The target was a bacterial protein containing a DUF4878 domain, with this sequence: MKTRGLISRQVGSYGAATVLSVLTLAVFAYSKDTGPESTVRRYHQSIIDGEISDLAKVTIGTDGAQEQLRMIVTGALRQSEGVTLGRVRQDGREAYADVVYVLPGGRGMTTLRFMVRKPNLKWKIDSEGTLRLLSRMNQFE

Its site combined two helical stretches with a short strand and adjoining loops. The binder was a nanobody, numbered sequentially along its chain rather than by an antibody scheme, and it began as: QVQLQESGGGLVQAGGSLRLSCAASGNIDEVNGVGWYRQAPGKEREFVAAIINERLTVYADSVKGRFTISRDNAKNTVYLQMNSLKPEDTAVYYCASIGGEYWGQGTQVTVSS

Backbone model:
Amino acid sequence: MKTRGLISRQVGSYGAATVLSVLTLAVFAYSKDTGPESTVRRYHQSIIDGEISDLAKVTIGTDGAQEQLRMIVTGALRQSEGVTLGRVRQDGREAYADVVYVLPGGRGMTTLRFMVRKPNLKWKIDSEGTLRLLSRMNQFE
Amino acid sequence: QVQLQESGGGLVQAGGSLRLSCAASGNIDEVNGVGWYRQAPGKEREFVAAIINERLTVYADSVKGRFTISRDNAKNTVYLQMNSLKPEDTAVYYCASIGGEYWGQGTQVTVSS
Repeated sequence: MKTRGLISRQVGSYGAATVLSVLTLAVFAYSKDTGPESTVRRYHQSIIDGEISDLAKVTIGTDGAQEQLRMIVTGALRQSEGVTLGRVRQDGREAYADVVYVLPGGRGMTTLRFMVRKPNLKWKIDSEGTLRLLSRMNQFE
Repeated sequence: QVQLQESGGGLVQAGGSLRLSCAASGNIDEVNGVGWYRQAPGKEREFVAAIINERLTVYADSVKGRFTISRDNAKNTVYLQMNSLKPEDTAVYYCASIGGEYWGQGTQVTVSS
């Protein structure tokens, strides 16, 4: 029993379904990867992985500010037993993201608030703005 | 408006110790995160240490294990205890809000060999 007509239709269906599936996955992945939450997660993961070039892709600000923020977050991660993303508030092209670091030895938790902005098509951590927030942490509750 | 004032600098022999103080006055809510920075002649200013949220202390690799940052909230003062000083620690030391909005005038630390 041969179903050449059915095979032809199946091939056409697979082709169209494959194109739609790839396009849908690309749009879905792009949306997840470009949000302020994803930007903050990638920043932390890049530091954990030791990938300095990836940091420059997700931050803006002067080289000095980017370096200082990197040292602060590196120190926070080295002192932490765990890290999780807390509350994220977005207002247009700006967002604030809380990152909670769990400190060992009964020291509790500490929260650093990141300023994230979308100057173009991608969300990036505003290193200078974040440093100013870290200076004033308690004012943003 | 915040004012930051450093003190405690001076001349010390290699291997010695100094404690720097950074007293904050004015709207102290704007200096919850404070850092120490230093600049040697002919070099760019560099980060030394910071204290954020009274819990998180961060040190440059060159000073880890030798320097300790701490905060006395009752006095609104941040300290930098510098032990095992080396000639390369010679610099003007500044305290500042870590966002760079407020800076002290600086205090000279000179470590002789």

On the target, one helix presented Gln68, Met71, Ile72, Ala76 and Gln79, and the strand supplied Thr110 to Leu112. These faced the binder's CDR2 loop and framework, while CDR1 and CDR3 faced target residues Leu131 to Met137. All structures and shifts in binding were computed predictions, and none was checked by experiment. Each step altered the baseline, the best design so far, at several positions, so no outcome could be assigned to one change.

The first step put serine in place of the binder's Glu30 and methionine in place of Leu56, for a predicted loss. In CDR1, Ser30 only grazed target Arg136, against which glutamate had rested. In CDR2, methionine reached target Gln79 and Thr110 but gave up leucine's hydrophobic contact with Leu112.

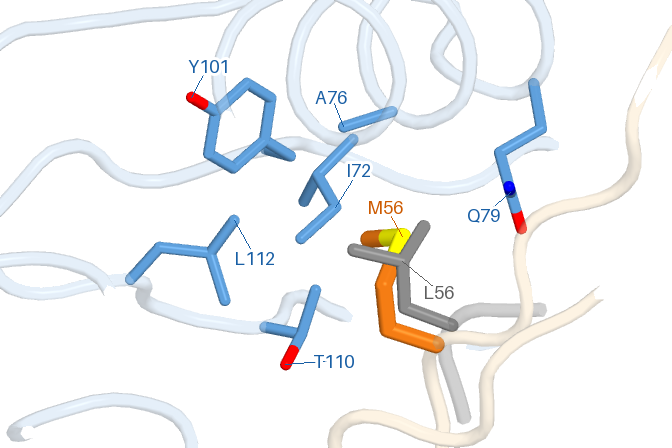
Methionine (orange) in place of binder Leu56 (gray), with target residues including Ala76, Gln79, Thr110 and Leu112 (blue). These views use one predicted model apiece and draw its polar contacts as dashes; a bond that most other predictions lack is treated as absent in the text.

Aspartate in place of Glu30, leucine in place of Asn53 and valine in place of Leu56 brought a large predicted loss. No reliable pose emerged. Asn53 had hydrogen-bonded to target Thr110 and the Thr111 backbone, and leucine's lack of a polar side chain may have contributed.

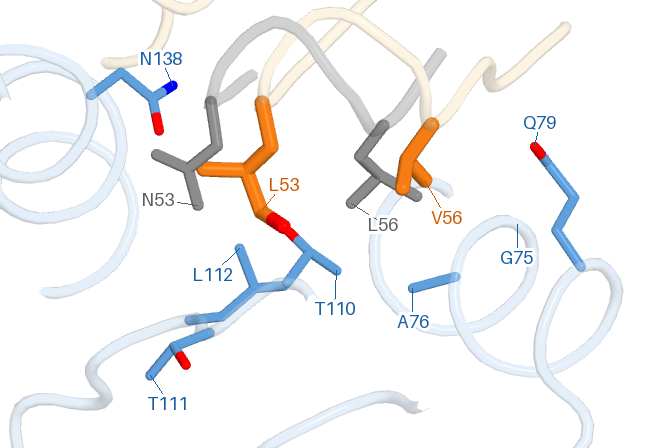
Leucine in place of Asn53 and valine in place of Leu56, with target Ala76, Thr110, Thr111 and Leu112.

Tyrosine in place of Val58, with phenylalanine in place of Ser97, was predicted to impair binding. Valine had simply leaned on target Ile72, whereas tyrosine also hydrogen-bonded to that helix's backbone, and Phe97 pressed on target Ser135. However, the pose shifted, and binder Asn32 and Gly33 lost their backbone bonds to Ser135, perhaps the price of accommodating the rings.

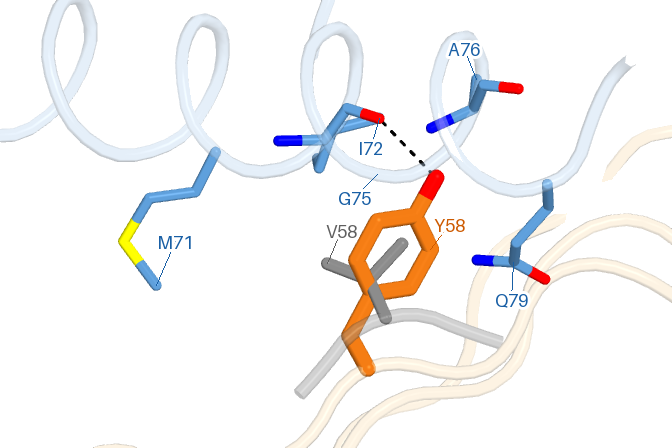
Tyrosine in place of Val58, with target Ile72, Gly75 and Ala76.

The next step combined histidine in place of Leu56, arginine in place of Val58 and glutamine in place of Glu101, and the predicted loss was large. The complex could not be modelled with confidence. Plausibly, polar groups suited the hydrophobic patch at target Ile72, Ala76 and Leu112 poorly, and neutral glutamine could not replace Glu101's salt bridge to target Arg136.

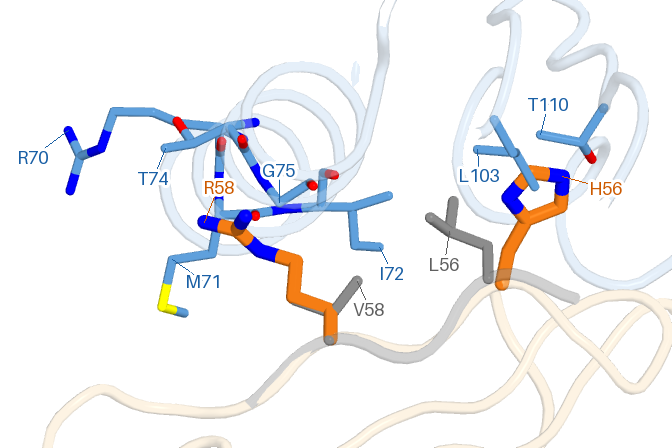
Histidine in place of Leu56 and arginine in place of Val58, laid onto the baseline's pose beside target Met71, Ile72 and Thr110.

In CDR3, leucine in place of Ile98 and lysine in place of Gly99 gave a predicted loss. Position 98 moved its packing from target Leu131 and Ser135 to Leu134. Lysine covered more surface than glycine but brought its positive charge near target Arg132, a likely repulsion. Binder Asn53 also lost its bond to target Thr111.

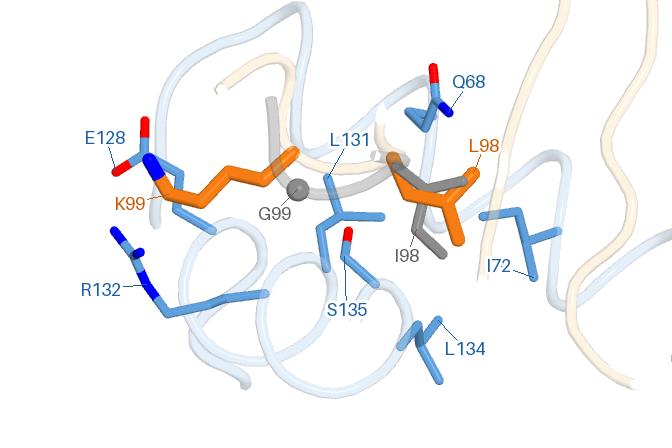
Leucine in place of Ile98 and lysine in place of Gly99, with target Leu131, Arg132, Leu134 and Ser135.

Serine in place of Asn53 and asparagine in place of Ser97 were predicted to impair binding greatly. Asn97 gained a hydrogen bond to target Ser135, but the bonds from position 53 to the target strand vanished. Serine, though polar, was probably too short to make them.

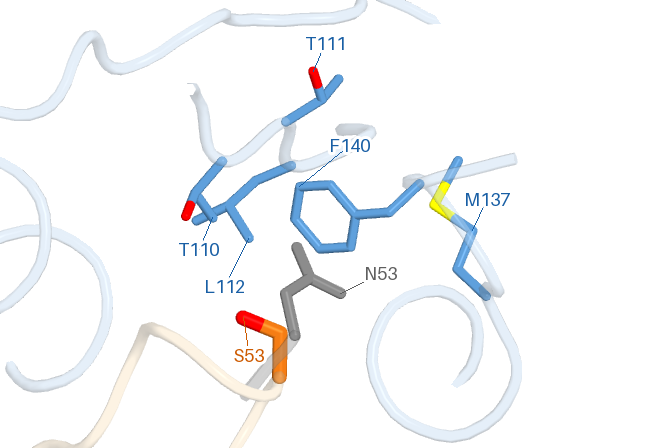
Serine in place of Asn53, with target Thr110, Thr111 and Leu112.

With isoleucine in place of Val31 and glycine in place of Arg55, a large predicted loss followed. Position 31 remained marginal, while glycine forfeited arginine's hydrogen bond to the backbone of target Arg107. Binder Ile52 and Leu56 came away from target Ile72 and Leu112, respectively, suggesting that glycine had loosened CDR2.

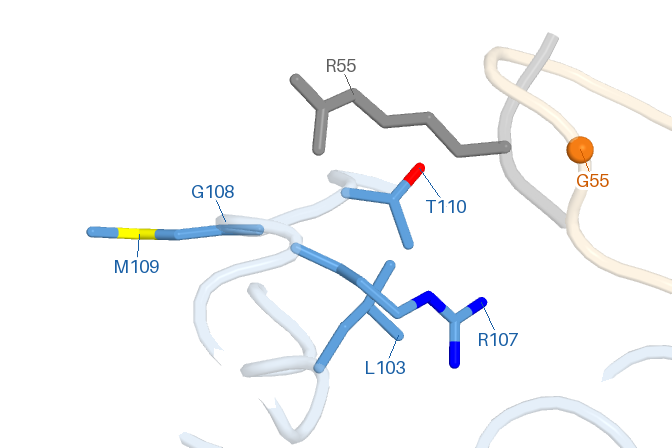
Glycine in place of Arg55, with target Leu103, Arg107 and Thr110.

Threonine in place of Gly33, leucine in place of Thr57 and tyrosine in place of Gly99 produced a large predicted loss. Leu57 kept the backbone bond to target Gln79, and Tyr99 spread over target Glu128, Leu131 and Arg132. The cost may have lain at position 33, which traded its backbone pairing with target Ser135 for a bond to Leu134.

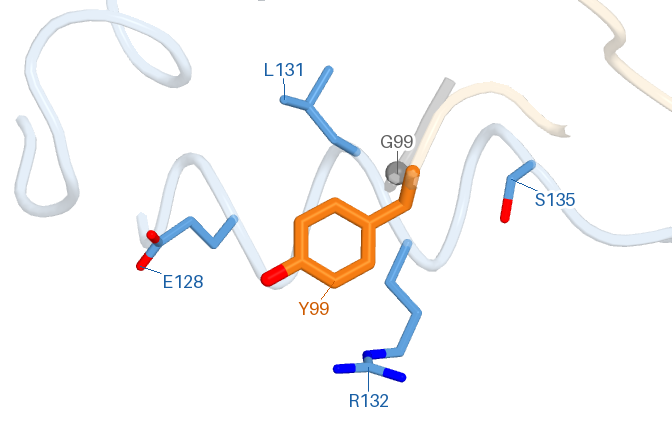
Tyrosine in place of Gly99, with target Glu128, Leu131 and Arg132.

Aspartate in place of Glu30 and alanine in place of Val58 were predicted to improve binding, and this design replaced the starting one as the baseline. Asp30 only brushed target Arg136, and alanine still reached target Ile72. Nearby, binder Arg55 settled against target Leu103, Leu56 met target Thr110, and Thr57 added a hydrogen bond to target Gln79. The smaller residue at 58 may have let CDR2 sit closer.

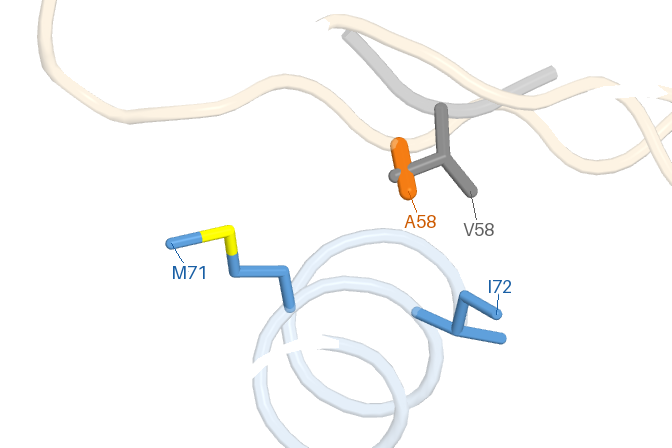
Alanine in place of Val58, with target Met71 and Ile72.

Threonine in place of Asn53, together with tyrosine in place of Ile98, led to a large predicted loss. Threonine held target Thr110 but not the Thr111 backbone. The bulky tyrosine added contact with target Leu131, yet the binder shifted, and its Asp29 lost a backbone pairing with target Met137.

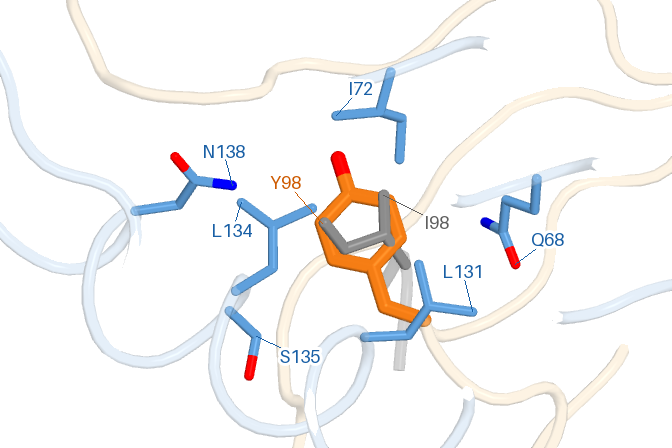
Tyrosine in place of Ile98, with target Leu131, Leu134 and Ser135.

For lysine in place of Asn32 and tryptophan in place of Tyr59, the prediction was a large loss. The contacts did not explain it. Lysine kept asparagine's hold on target Ser135, Arg136 and Met137, and position 59 stayed at the fringe near target Met71.

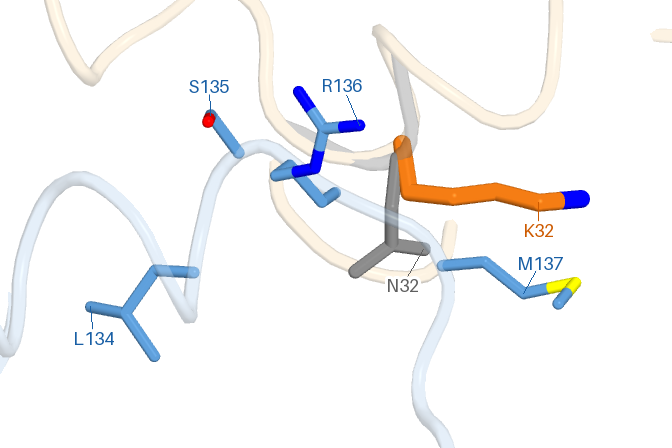
Lysine in place of Asn32, with target Ser135, Arg136 and Met137.

Methionine in place of Ile52 and glycine in place of Tyr59 were predicted to impair binding severely. Methionine kept contact with target Ile72 and extended to Leu112, but CDR1 lost its backbone bond to target Met137 and Asn32's packing against target Arg136. Since Tyr59 hardly met the target, its ring may have been supporting the nanobody's own structure.

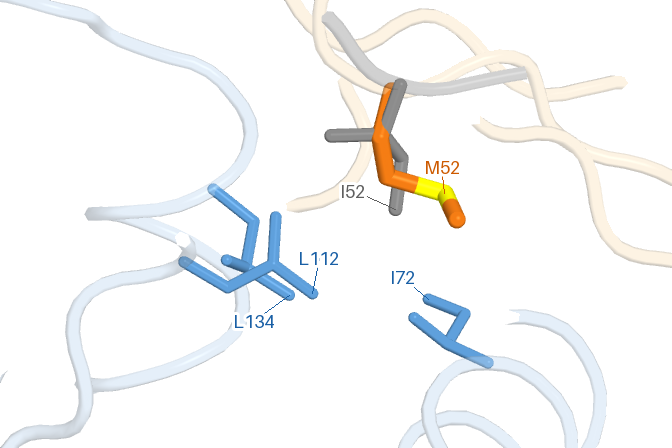
Methionine in place of Ile52, with target Ile72, Leu112 and Leu134.

Valine in place of Ile52 and isoleucine in place of Leu56 yielded a predicted gain, and both entered the baseline. Their target partners were unchanged: Ile72 for position 52, and Ala76, Thr110 and Leu112 for position 56. Target Gln79 gained a bond from the backbone of binder Arg55 and lost one from Thr57. The reshaped hydrophobic side chains perhaps fitted the same surface more snugly.

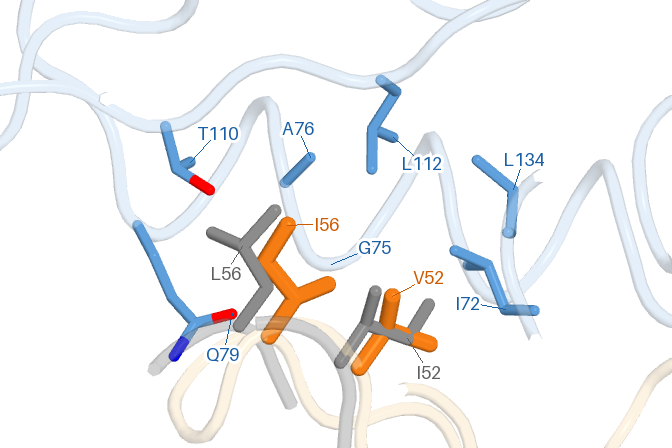
Valine in place of Ile52 and isoleucine in place of Leu56, with target Ile72, Ala76, Thr110 and Leu112.

Arginine in place of Tyr59 and leucine in place of Ile98 resulted in a large predicted loss. Arginine remained peripheral, while leucine turned from target Leu131 and Leu134 toward Ile72. Binder Ile56 left target Leu112 and Arg55 lost its bond to target Gln79, suggesting that the disturbance had spread along CDR2.

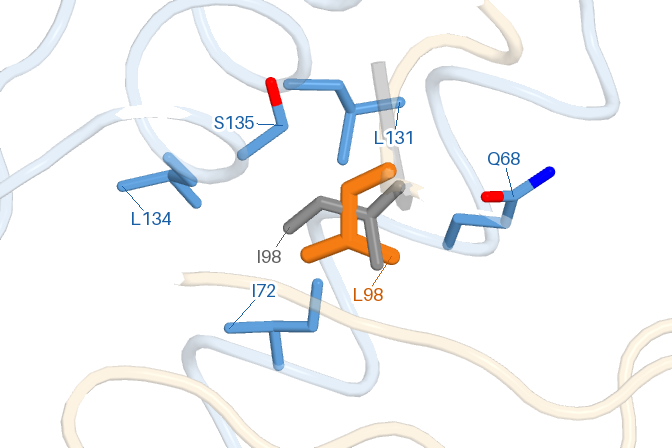
Leucine in place of Ile98, with target Ile72, Leu131, Leu134 and Ser135.

Valine in place of Arg55, glycine in place of Ala58 and valine in place of Ile98 were predicted to improve binding, and all were carried forward. Val55 let go of target Leu103 but retained Gln79 and Thr110. Gly58 scarcely met the helix, while binder Ala50 now rested on target Ile72. Val98 stayed against target Leu134 and Ser135, and its backbone bonded to Gln68 and Ser135. Binder Gly99 and Glu101 also bonded to Ser135, although the salt bridge to target Arg136 disappeared. Smaller side chains apparently allowed the backbone a closer approach.

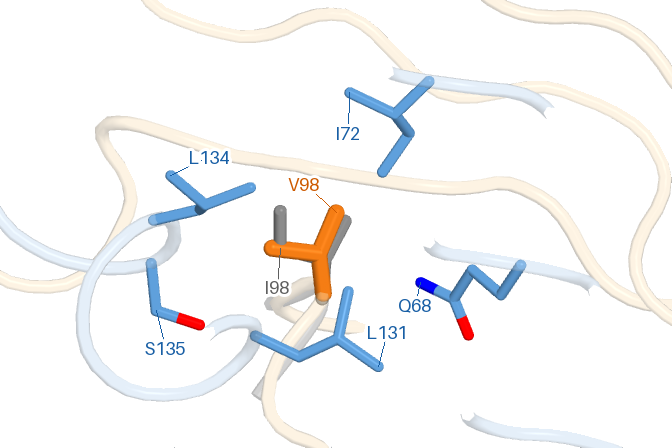
Valine in place of Ile98, with target Gln68, Leu134 and Ser135.

Alanine in place of Val55, asparagine in place of Thr57 and aspartate in place of Ser97 gave a large predicted loss. Asn57 and Asp97 added hydrogen bonds to target Gln79 and Ser135, respectively. Position 55, however, exchanged target Gln79 and Thr110 for Leu103, and CDR1 lost bonds to the target backbone at Leu134, Ser135 and Met137, which probably outweighed the additions.

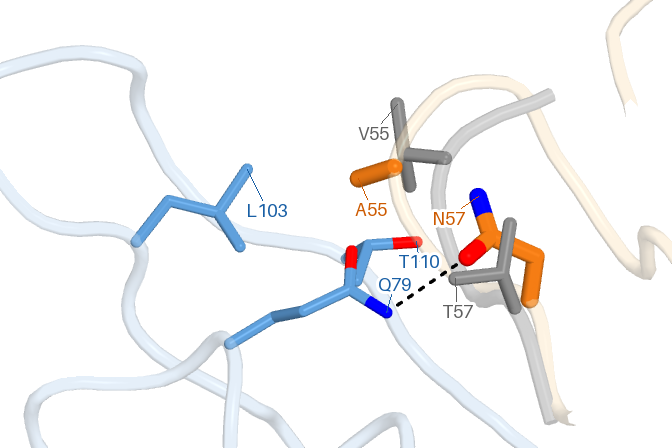
Alanine in place of Val55 and asparagine in place of Thr57, with target Gln79, Leu103 and Thr110.

The best design thus carried Asp30, Val52, Val55, Ile56, Gly58 and Val98. It had a confidently modelled interface and a large predicted gain over the start. Its sequence was: QVQLQESGGGLVQAGGSLRLSCAASGNIDDVNGVGWYRQAPGKEREFVAAIVNEVITGYADSVKGRFTISRDNAKNTVYLQMNSLKPEDTAVYYCASVGGEYWGQGTQVTVSS

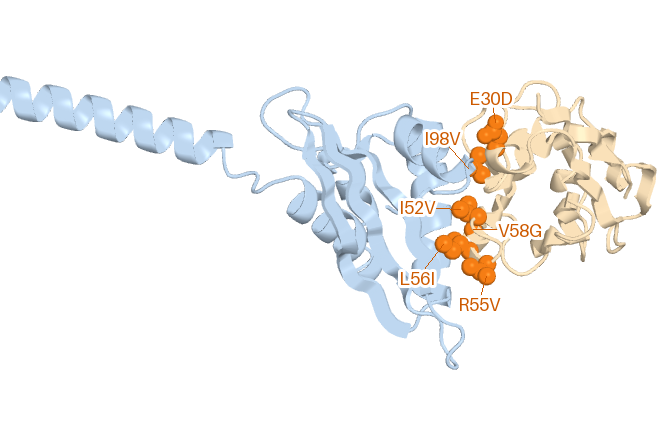
The final complex, with the target pale blue, the binder pale orange and the side chains that differ from the start as orange spheres.

Against this target, the predictions favored a binder whose backbone lay close to the site. Binder positions 29, 31 to 33, 98 and 99 hydrogen-bonded to the target segment from Leu134 to Met137, while the untested framework aromatics Tyr37 and Phe47 covered target Gln68 and Met71. Compact, branched hydrophobic residues were favored at binder positions 52, 55, 56 and 98, with alanine or glycine at 58 and asparagine at 53 to bond to the target strand.

With the caution that changes were always tried in groups, the predictions disfavored replacing binder Asn53, Tyr59 or Ser97, shrinking position 55 to alanine or glycine, and adding bulk at 33, 58, 98 or 99. New side-chain contacts generally accompanied predicted losses when the hydrogen bonds between CDR1 and the target backbone gave way.